Researcher: The target is a carbohydrate sulfotransferase from Dreissena polymorpha: MIKYMIPVPLVRSLYCPVEKVGSTFWQRFIYMIQKSSPRKRKYSHPFEVDINLALVHRPKPLYQAKPSDFKNDFKFMFVRDPYKRIASAFVDKLLAPNPLFWNLFGRLAIERFRGVDKNRKCFHDVTFSEFVQFVVWAEKSRRELDAHFQVATEVCVPCTMKYDFIGKYKIF

The starting minibinder is: MKRKKRTKKERKEILSNIKSKIKELKSTNNKYKGLHLLIDLLGEFLESIISSPDGEIDEEDKKVAELLSEAARDFIEKHKRR

Modelled complex:
């Protein structure tokens, strides 16, 4: 779990990115403050940063790093209501036209609750209820899910890692 | 899921709160308290953007991001060695 965290060495801080809780902004921001020369100030704000550059060049913990290596770091993460996060992911990945996600996760949800139909070719009609029930079932069965659907407690381990700041978005 | 569009009045209130918190951040000498303030402030800004109906950022959002980025860089320069 520590391997997914993003260090901010200049201020000895550690950010745990949770999808759909602003991690794109934070990665751009961290990239901007770690990669810019103070004299040049290449980026005025995070939205000027190419997200692909930020993702490819994100700071990483050392291989074999342990939580104890960061005991004195300022650790932070953000969360929102798990069901609202799942709903946002549903809209983005399953309700919007996304054939890859329809076949990967729409199929799994439909087959779990409607049965397998070997003649079915499209899974675009998965309902939000079916998807929520699938995610709950997978969590209780401890199956791996795409990061967009994972519960924040599994990615950032807030019960075993002492966070100095946990922001909660109240929107939605 | 579309979100309710923020009014011009609501955006002004958010901006005013952010500017006030930038002033508080600049007056704070404690690194831990300062990090808490900075991260909370960036989180509040980010929440205001997520609430946008289309998820788009406008020129006002970019100006706020610029102010926050400057405040963050000043804070980091002040505290970068501990």
């Amino acid at each position: 779990m520590i391997k997914y965290m993003i260090p901010v060495p200049l201020v000895r801080s550690l950010y745990c990115p949770v999808e759909k809780v602003g991690s794109t902004f934070w990665q751009r921001f961290i990239y901007m403050i770690q990669k810019s020369s103070p004299r040049k100030r290449k980026y005025s704000h995070p939205f000027e940063v190419d997200i692909n550059l930020a993702l490819v060049h994100r700071p990483k913990p050392l291989y074999q790093a342990k939580p104890s290596d960061f005991k004195n770091d300022f650790k932070f993460m953000f969360v929102r209501d798990p069901y609202k996060r799942i709903a946002s992911a549903f809209v983005d990945k399953l309700l919007a036209p996304n054939p890859l996600f329809w076949n990967l996760f729409g199929r799994l949800a439909i087959e779990r609750f409607r049965g397998v139909d070997k003649n079915r070719k499209c899974f675009h009609d998965v309902t939000f209820s079916e998807f929520v029930q699938f995610v709950v079932w997978a969590e209780k069965s401890r199956r791996e899910l795409d990061a967009h659907f994972q519960v924040a407690t599994e990615v950032c381990v807030p019960c075993t890692m002492k966070y100095d700041f946990i922001g909660k978005y109240k929107i939605f | 899921m579309k979100r309710k569009k923020r009014t011009k009045k609501e955006r002004k209130e958010i901006l005013s709160n952010i500017k006030s918190k930038i002033k508080e951040l600049k007056s704070t000498n404690n690194k831990y308290k300062g990090l808490h303030l900075l991260i909370d402030l960036l989180g509040e800004f980010l929440e205001s953007i997520i609430s946008s109906p289309d998820g788009e950022i406008d020129e006002e959002d970019k100006k706020v991001a610029e102010l926050l980025s400057e405040a963050a860089r000043d804070f980091i320069e002040k505290h970068k060695r501990r």

Modeller: Every structure and outcome here comes from computed predictions, not measurements.

Researcher: Would you expect the binder mutation R73F to destabilise the complex?

Modeller: No, it is predicted to stabilise it. In helix 3, R73 touches target M32 and hydrogen-bonds to the Y43 backbone, but lies near the target's positively charged R41. Phenylalanine gives up that bond and extends the packing to target I33, S36, S37 and P38. Broader packing and less repulsion probably explain the gain. R73F joins the parent sequence.

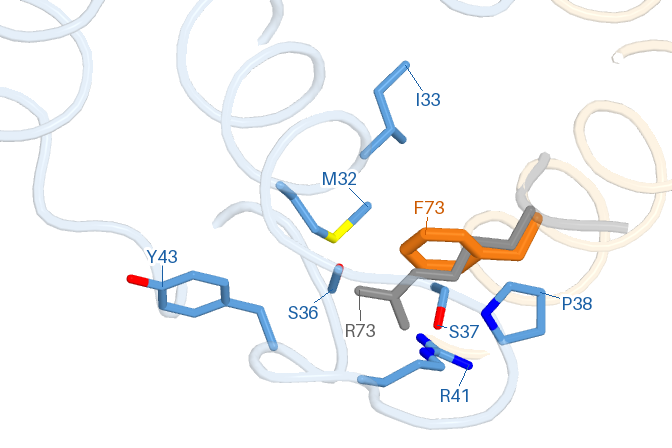
R73F, old side chain gray and new orange, with target M32, I33, S36, S37, P38, R41 and Y43 in blue. Throughout, dashed lines are the polar contacts of just the one model drawn; the text follows the consensus of the predictions, so the two can differ.

Researcher: Would dropping E70D from the panel mean missing a better binder?

Modeller: No, predicted binding is about the same. In helix 3, E70 grazes target R41. Aspartate forms a salt bridge with it, to no evident benefit, so E70 stays.

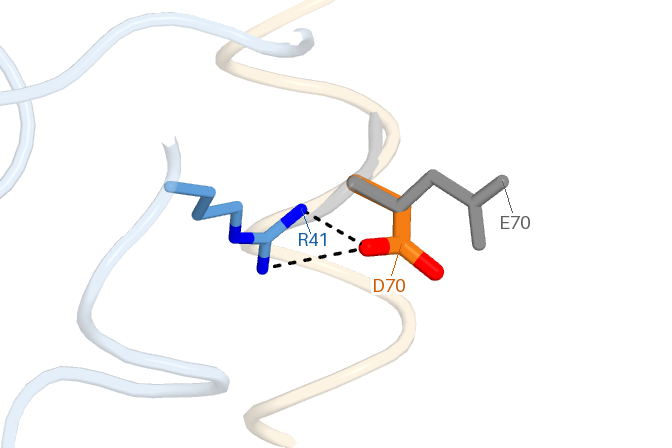
E70D beside target R41.

Researcher: Is the A65E variant a weaker or stronger partner for the target?

Modeller: Much weaker, by prediction. A65 in helix 3 rests against target H45 and F47, whereas the variant cannot be placed reliably. A longer, charged side chain probably fits poorly against those rings.

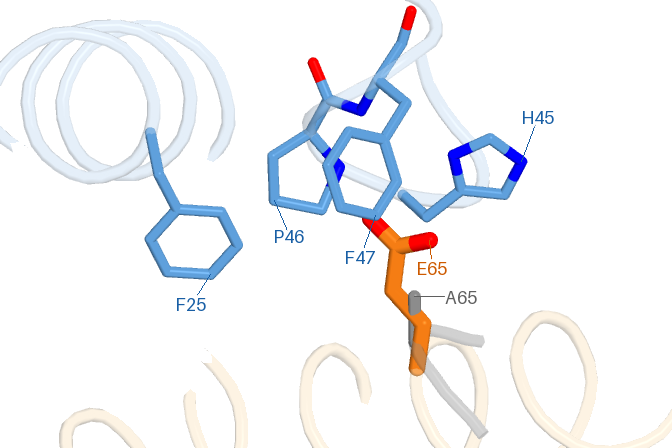
A65E overlaid on the parent's pose, with target F25, H45, P46 and F47.

Researcher: Is the E47N variant a stronger binder?

Modeller: No, it is predicted to bind about as well. Either residue at this helix 2 position contacts target Y169 and hydrogen-bonds to the K170 backbone. Asparagine's extra bond to the target's K168 backbone brings no clear advantage.

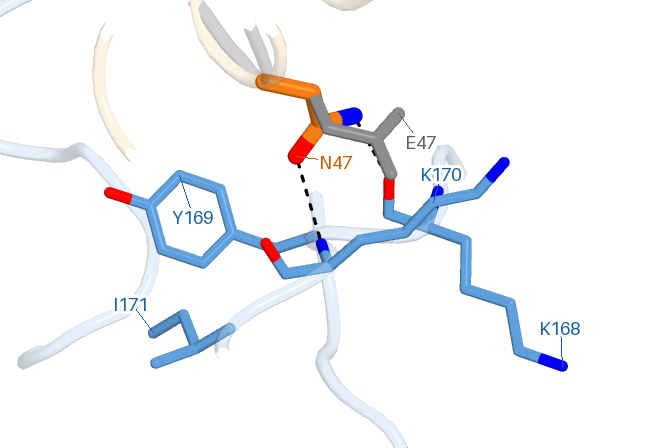
E47N with target K168, Y169, K170 and I171.

Researcher: Would you expect I39G/F73K/F75K to destabilise the complex?

Modeller: Yes, severe destabilisation is predicted, with no dependable binding arrangement. Glycine removes the helix 2 side chain nestled among target W26, F74, F76, F78 and F165. In helix 3, F73K restores positive charge where target R41 lies, and F75K replaces a marginal contact with target V11. Any of them could contribute.

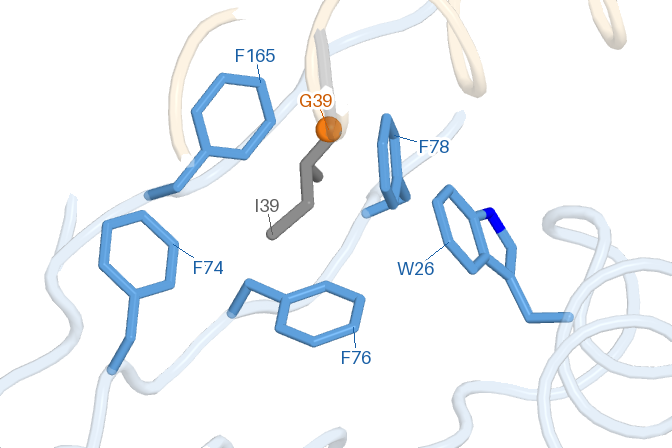
I39G overlaid on the parent's pose, with target W26, F74, F76, F78 and F165.

Researcher: If I drop E66K, do I miss a better binder?

Modeller: No, computed binding hardly changes. Both side chains touch target S44 from helix 3, suggesting that charge matters little here.

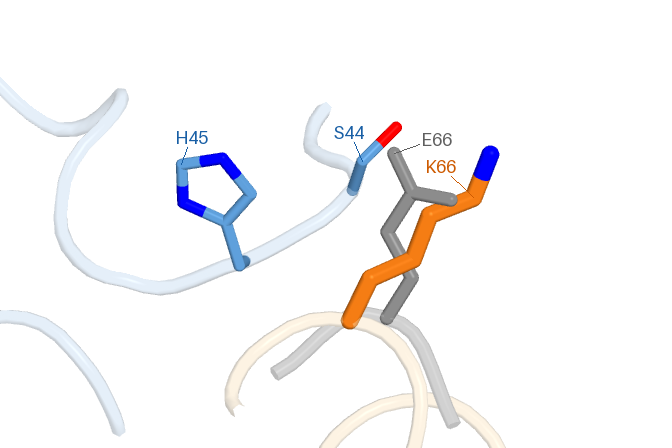
E66K with target S44 and H45.

Researcher: Is L42D/F45M/E77Y a weaker or stronger partner?

Modeller: Far weaker in the prediction, which gives it no reliable placement. In the parent's helix 2, L42 meets target W26 and F29, and F45 meets target F25 and F47. E77 in helix 3 only brushes target P38. Burying aspartate among aromatic rings is a plausible cause, though it is not isolated.

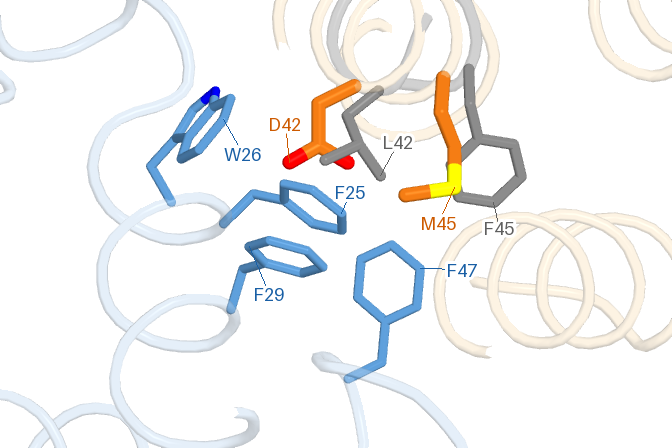
L42D/F45M with target F25, W26, F29 and F47.

Researcher: Is the I49V variant a stronger binder?

Modeller: No, its predicted binding is similar. Shortening this helix 2 residue loses its contact with target F47, which therefore seems dispensable. The parent sequence still carries only R73F.

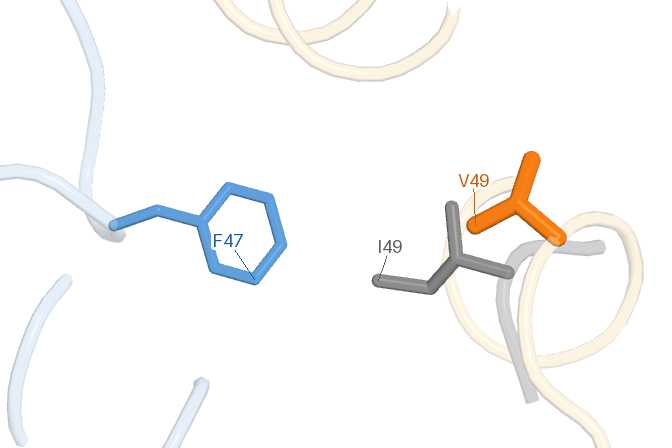
I49V beside target F47.

Researcher: Would you expect G43Y/S69E/K80Y to destabilise the complex?

Modeller: Yes, it is predicted to be far less stable, and its geometry is uncertain. G43 in helix 2 lies near target W26, F78 and Y169, perhaps without room for tyrosine. S69 in helix 3 touches target M32 and hydrogen-bonds to the S44 backbone, a fit glutamate might disrupt. Binder loop residue K80 just grazes target L10. Their effects cannot be separated.

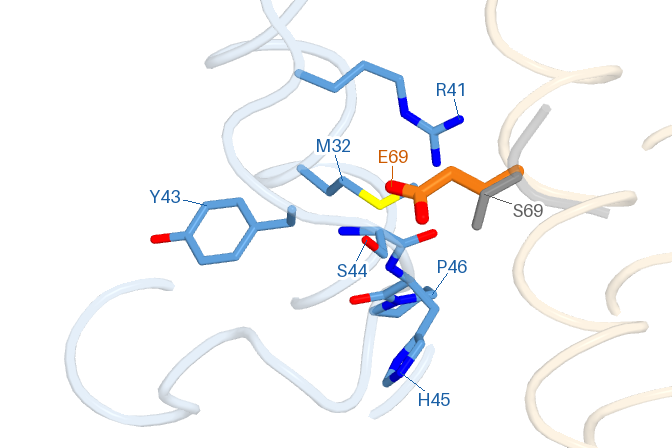
S69E overlaid on the parent's pose, with target M32, R41, Y43, S44, H45 and P46.

Researcher: Would dropping I49V/S69N/R82W mean missing a better binder?

Modeller: No, predicted binding declines. Binder N69 keeps serine's contacts and adds target H45, but V49 loses target F47, and terminal W82 loses a faint contact with target R12. Elsewhere, binder F45 leaves target F25, while E70 gains a salt bridge to target R41. Since I49V alone is neutral, the other mutations or the combination probably carry the cost.

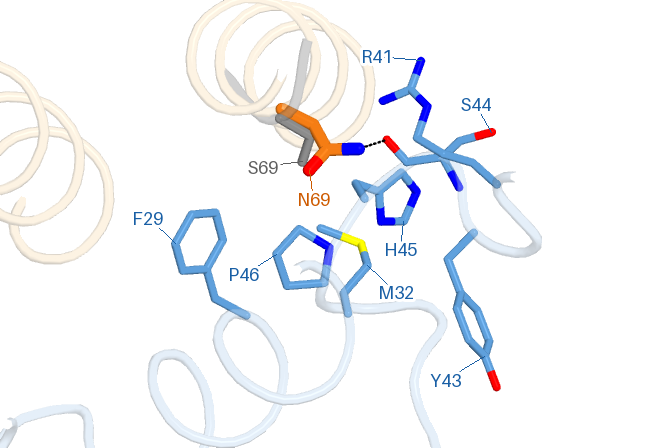
S69N with nearby target residues, including M32, S44 and H45.

Researcher: Is E70L/A72L/I76M a weaker or stronger partner?

Modeller: Much weaker, the prediction suggests. Along helix 3, L70 lies against target R41, L72 adds target I33 to alanine's contact with F29, and M76 retains target L10 and I33. These contacts do not explain the decline.

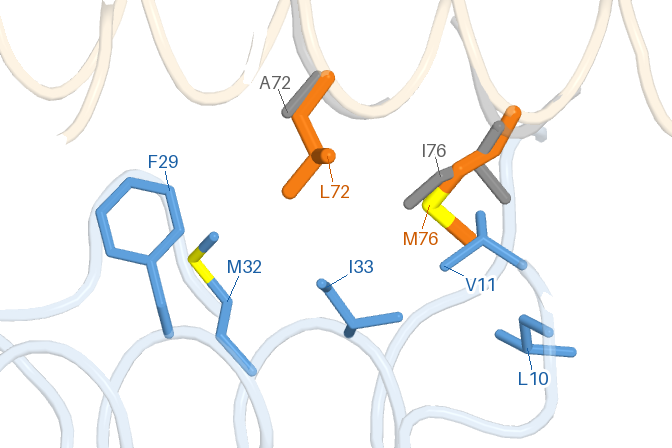
A72L/I76M with target L10, V11, F29, M32 and I33.

Researcher: Is the A72K variant a stronger binder?

Modeller: No, it is predicted to be far weaker. Alanine sits against target F29, while the lysine variant has no convincing placement. This nonpolar spot probably accommodates length or charge poorly.

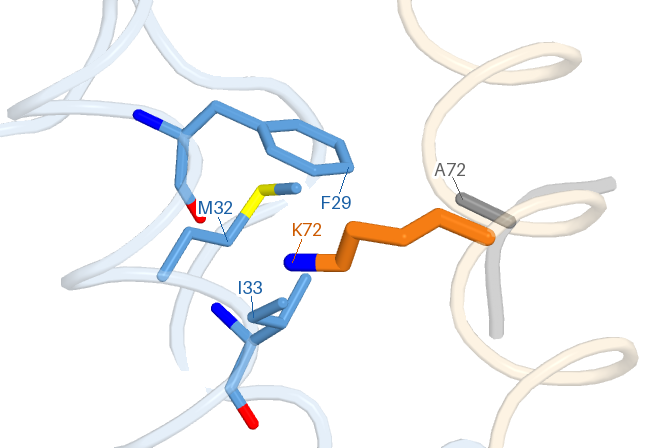
A72K overlaid on the parent's pose, with target F29, M32 and I33.

Researcher: Would you expect L35F to destabilise the complex?

Modeller: Yes, the modelled complex is greatly destabilised. L35 in helix 2 touches target V11 and F74, and phenylalanine also reaches target S13 and F76. More contacts need not mean a better fit; the ring may be too bulky.

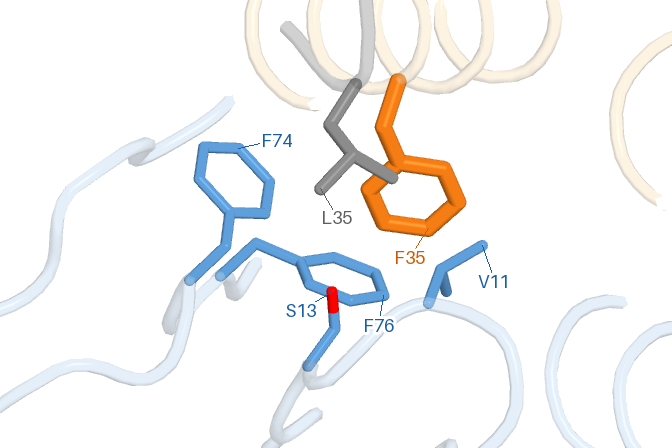
L35F with target V11, S13, F74 and F76.

Researcher: If I drop L42V/F45V/I76Y, do I miss a better binder?

Modeller: No, binding is expected to weaken. Binder V42 still meets the aromatic patch, but V45 loses target F25 and F47, Y76 loses target I33, and I50 loses target Y169. New contacts from binder L68 to target F25 and F29 apparently fail to compensate.

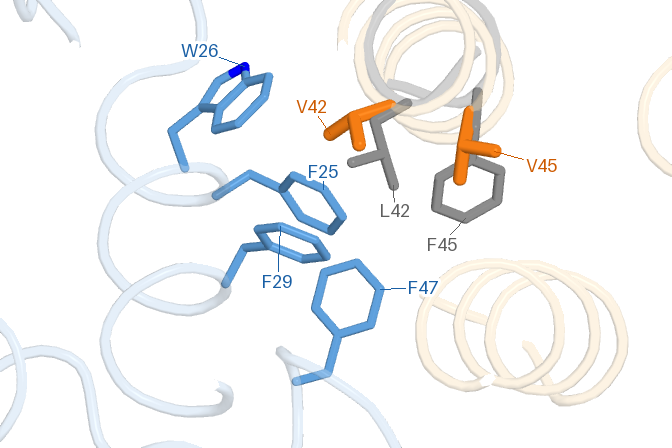
L42V/F45V with target F25, W26, F29 and F47.

Researcher: Is Y32M/I39L/G43V a weaker or stronger partner?

Modeller: Far weaker, as modelled. In helix 2, M32 loses tyrosine's hydrogen bond to target D164, L39 loses target F78, and V43 presses against target F78 and Y169. Binder H36 gains a bond to the target's D164 backbone, but binder K31 and L35 leave target V11. The helix may sit differently, though no single mutation can be blamed.

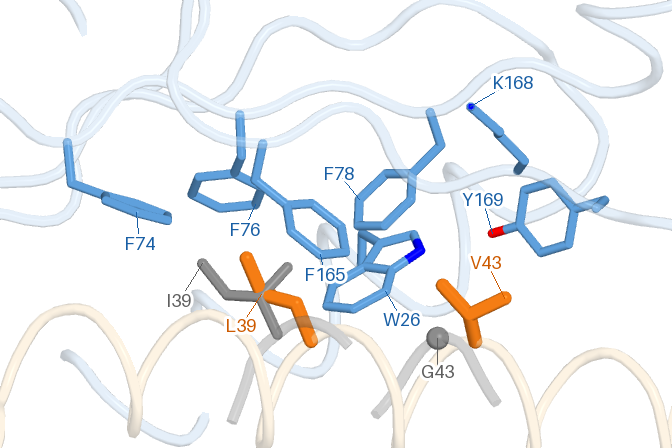
I39L/G43V with target W26, F74, F76, F78, F165, K168 and Y169.

Researcher: Is the K2P/L46V/R82E variant a stronger binder?

Modeller: Yes, it is predicted to be stronger. In helix 2, V46 keeps target F25 and Y169 but releases G22. The binder's G43 backbone now hydrogen-bonds to target Y169, and I50 reaches target V21 and I171. Neither P2 nor E82, in the binder's end loops, makes a lasting contact. The smaller valine may let the helix settle closer, but its effect is not isolated. All three join the parent sequence.

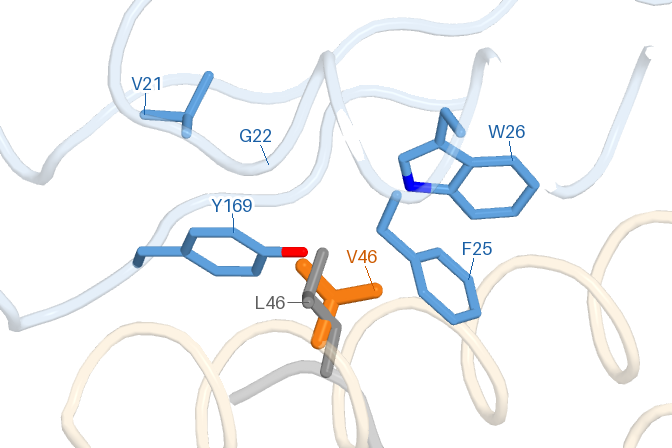
L46V with target V21, G22, F25, W26 and Y169.

Researcher: Would you expect I39V to destabilise the complex?

Modeller: No, predicted stability stays about the same. Valine, branched like isoleucine, reaches the same aromatic cluster on the target, which probably explains the tolerance. The parent sequence keeps I39.

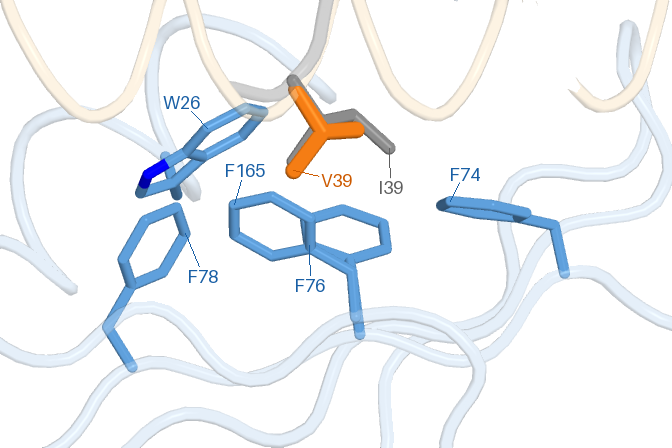
I39V with target W26, F74, F76, F78 and F165.

Researcher: Which design comes out best overall?

Modeller: K2P/L46V/R73F/R82E, with a confidently modelled interface and far better predicted binding than the start: MPRKKRTKKERKEILSNIKSKIKELKSTNNKYKGLHLLIDLLGEFVESIISSPDGEIDEEDKKVAELLSEAAFDFIEKHKRE

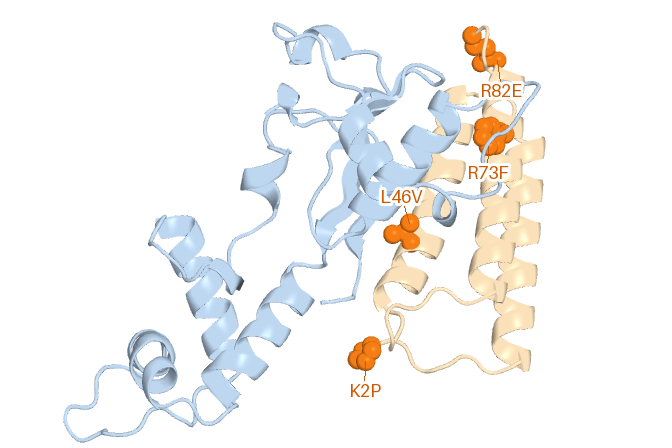
The final complex, target pale blue and binder pale orange, with side chains changed from the start as orange spheres.

Researcher: What does this target want from a binder?

Modeller: The predictions favor two helices presenting closely fitted hydrophobic side chains. On helix 2, that means leucine at 35, isoleucine or valine at 39 in the target's aromatic cluster, and L42 and F45 over target F25, W26, F29 and F47. The best design also has Y32 bonded to target D164, and G43 and V46 beside target Y169, although these, like L42 and F45, are only varied in combinations. On helix 3, they favor alanine at 65 and 72, and phenylalanine over arginine at 73, near target M32 and R41.

Binder positions 47, 49, 66 and 70 tolerate the single substitutions tried, and extra polar bonds at 47 or 70 bring no clear predicted gain. The predictions argue against long, charged residues at 65 or 72 and phenylalanine at 35, and less certainly against glycine at 39, charge at 42 or bulk at 43.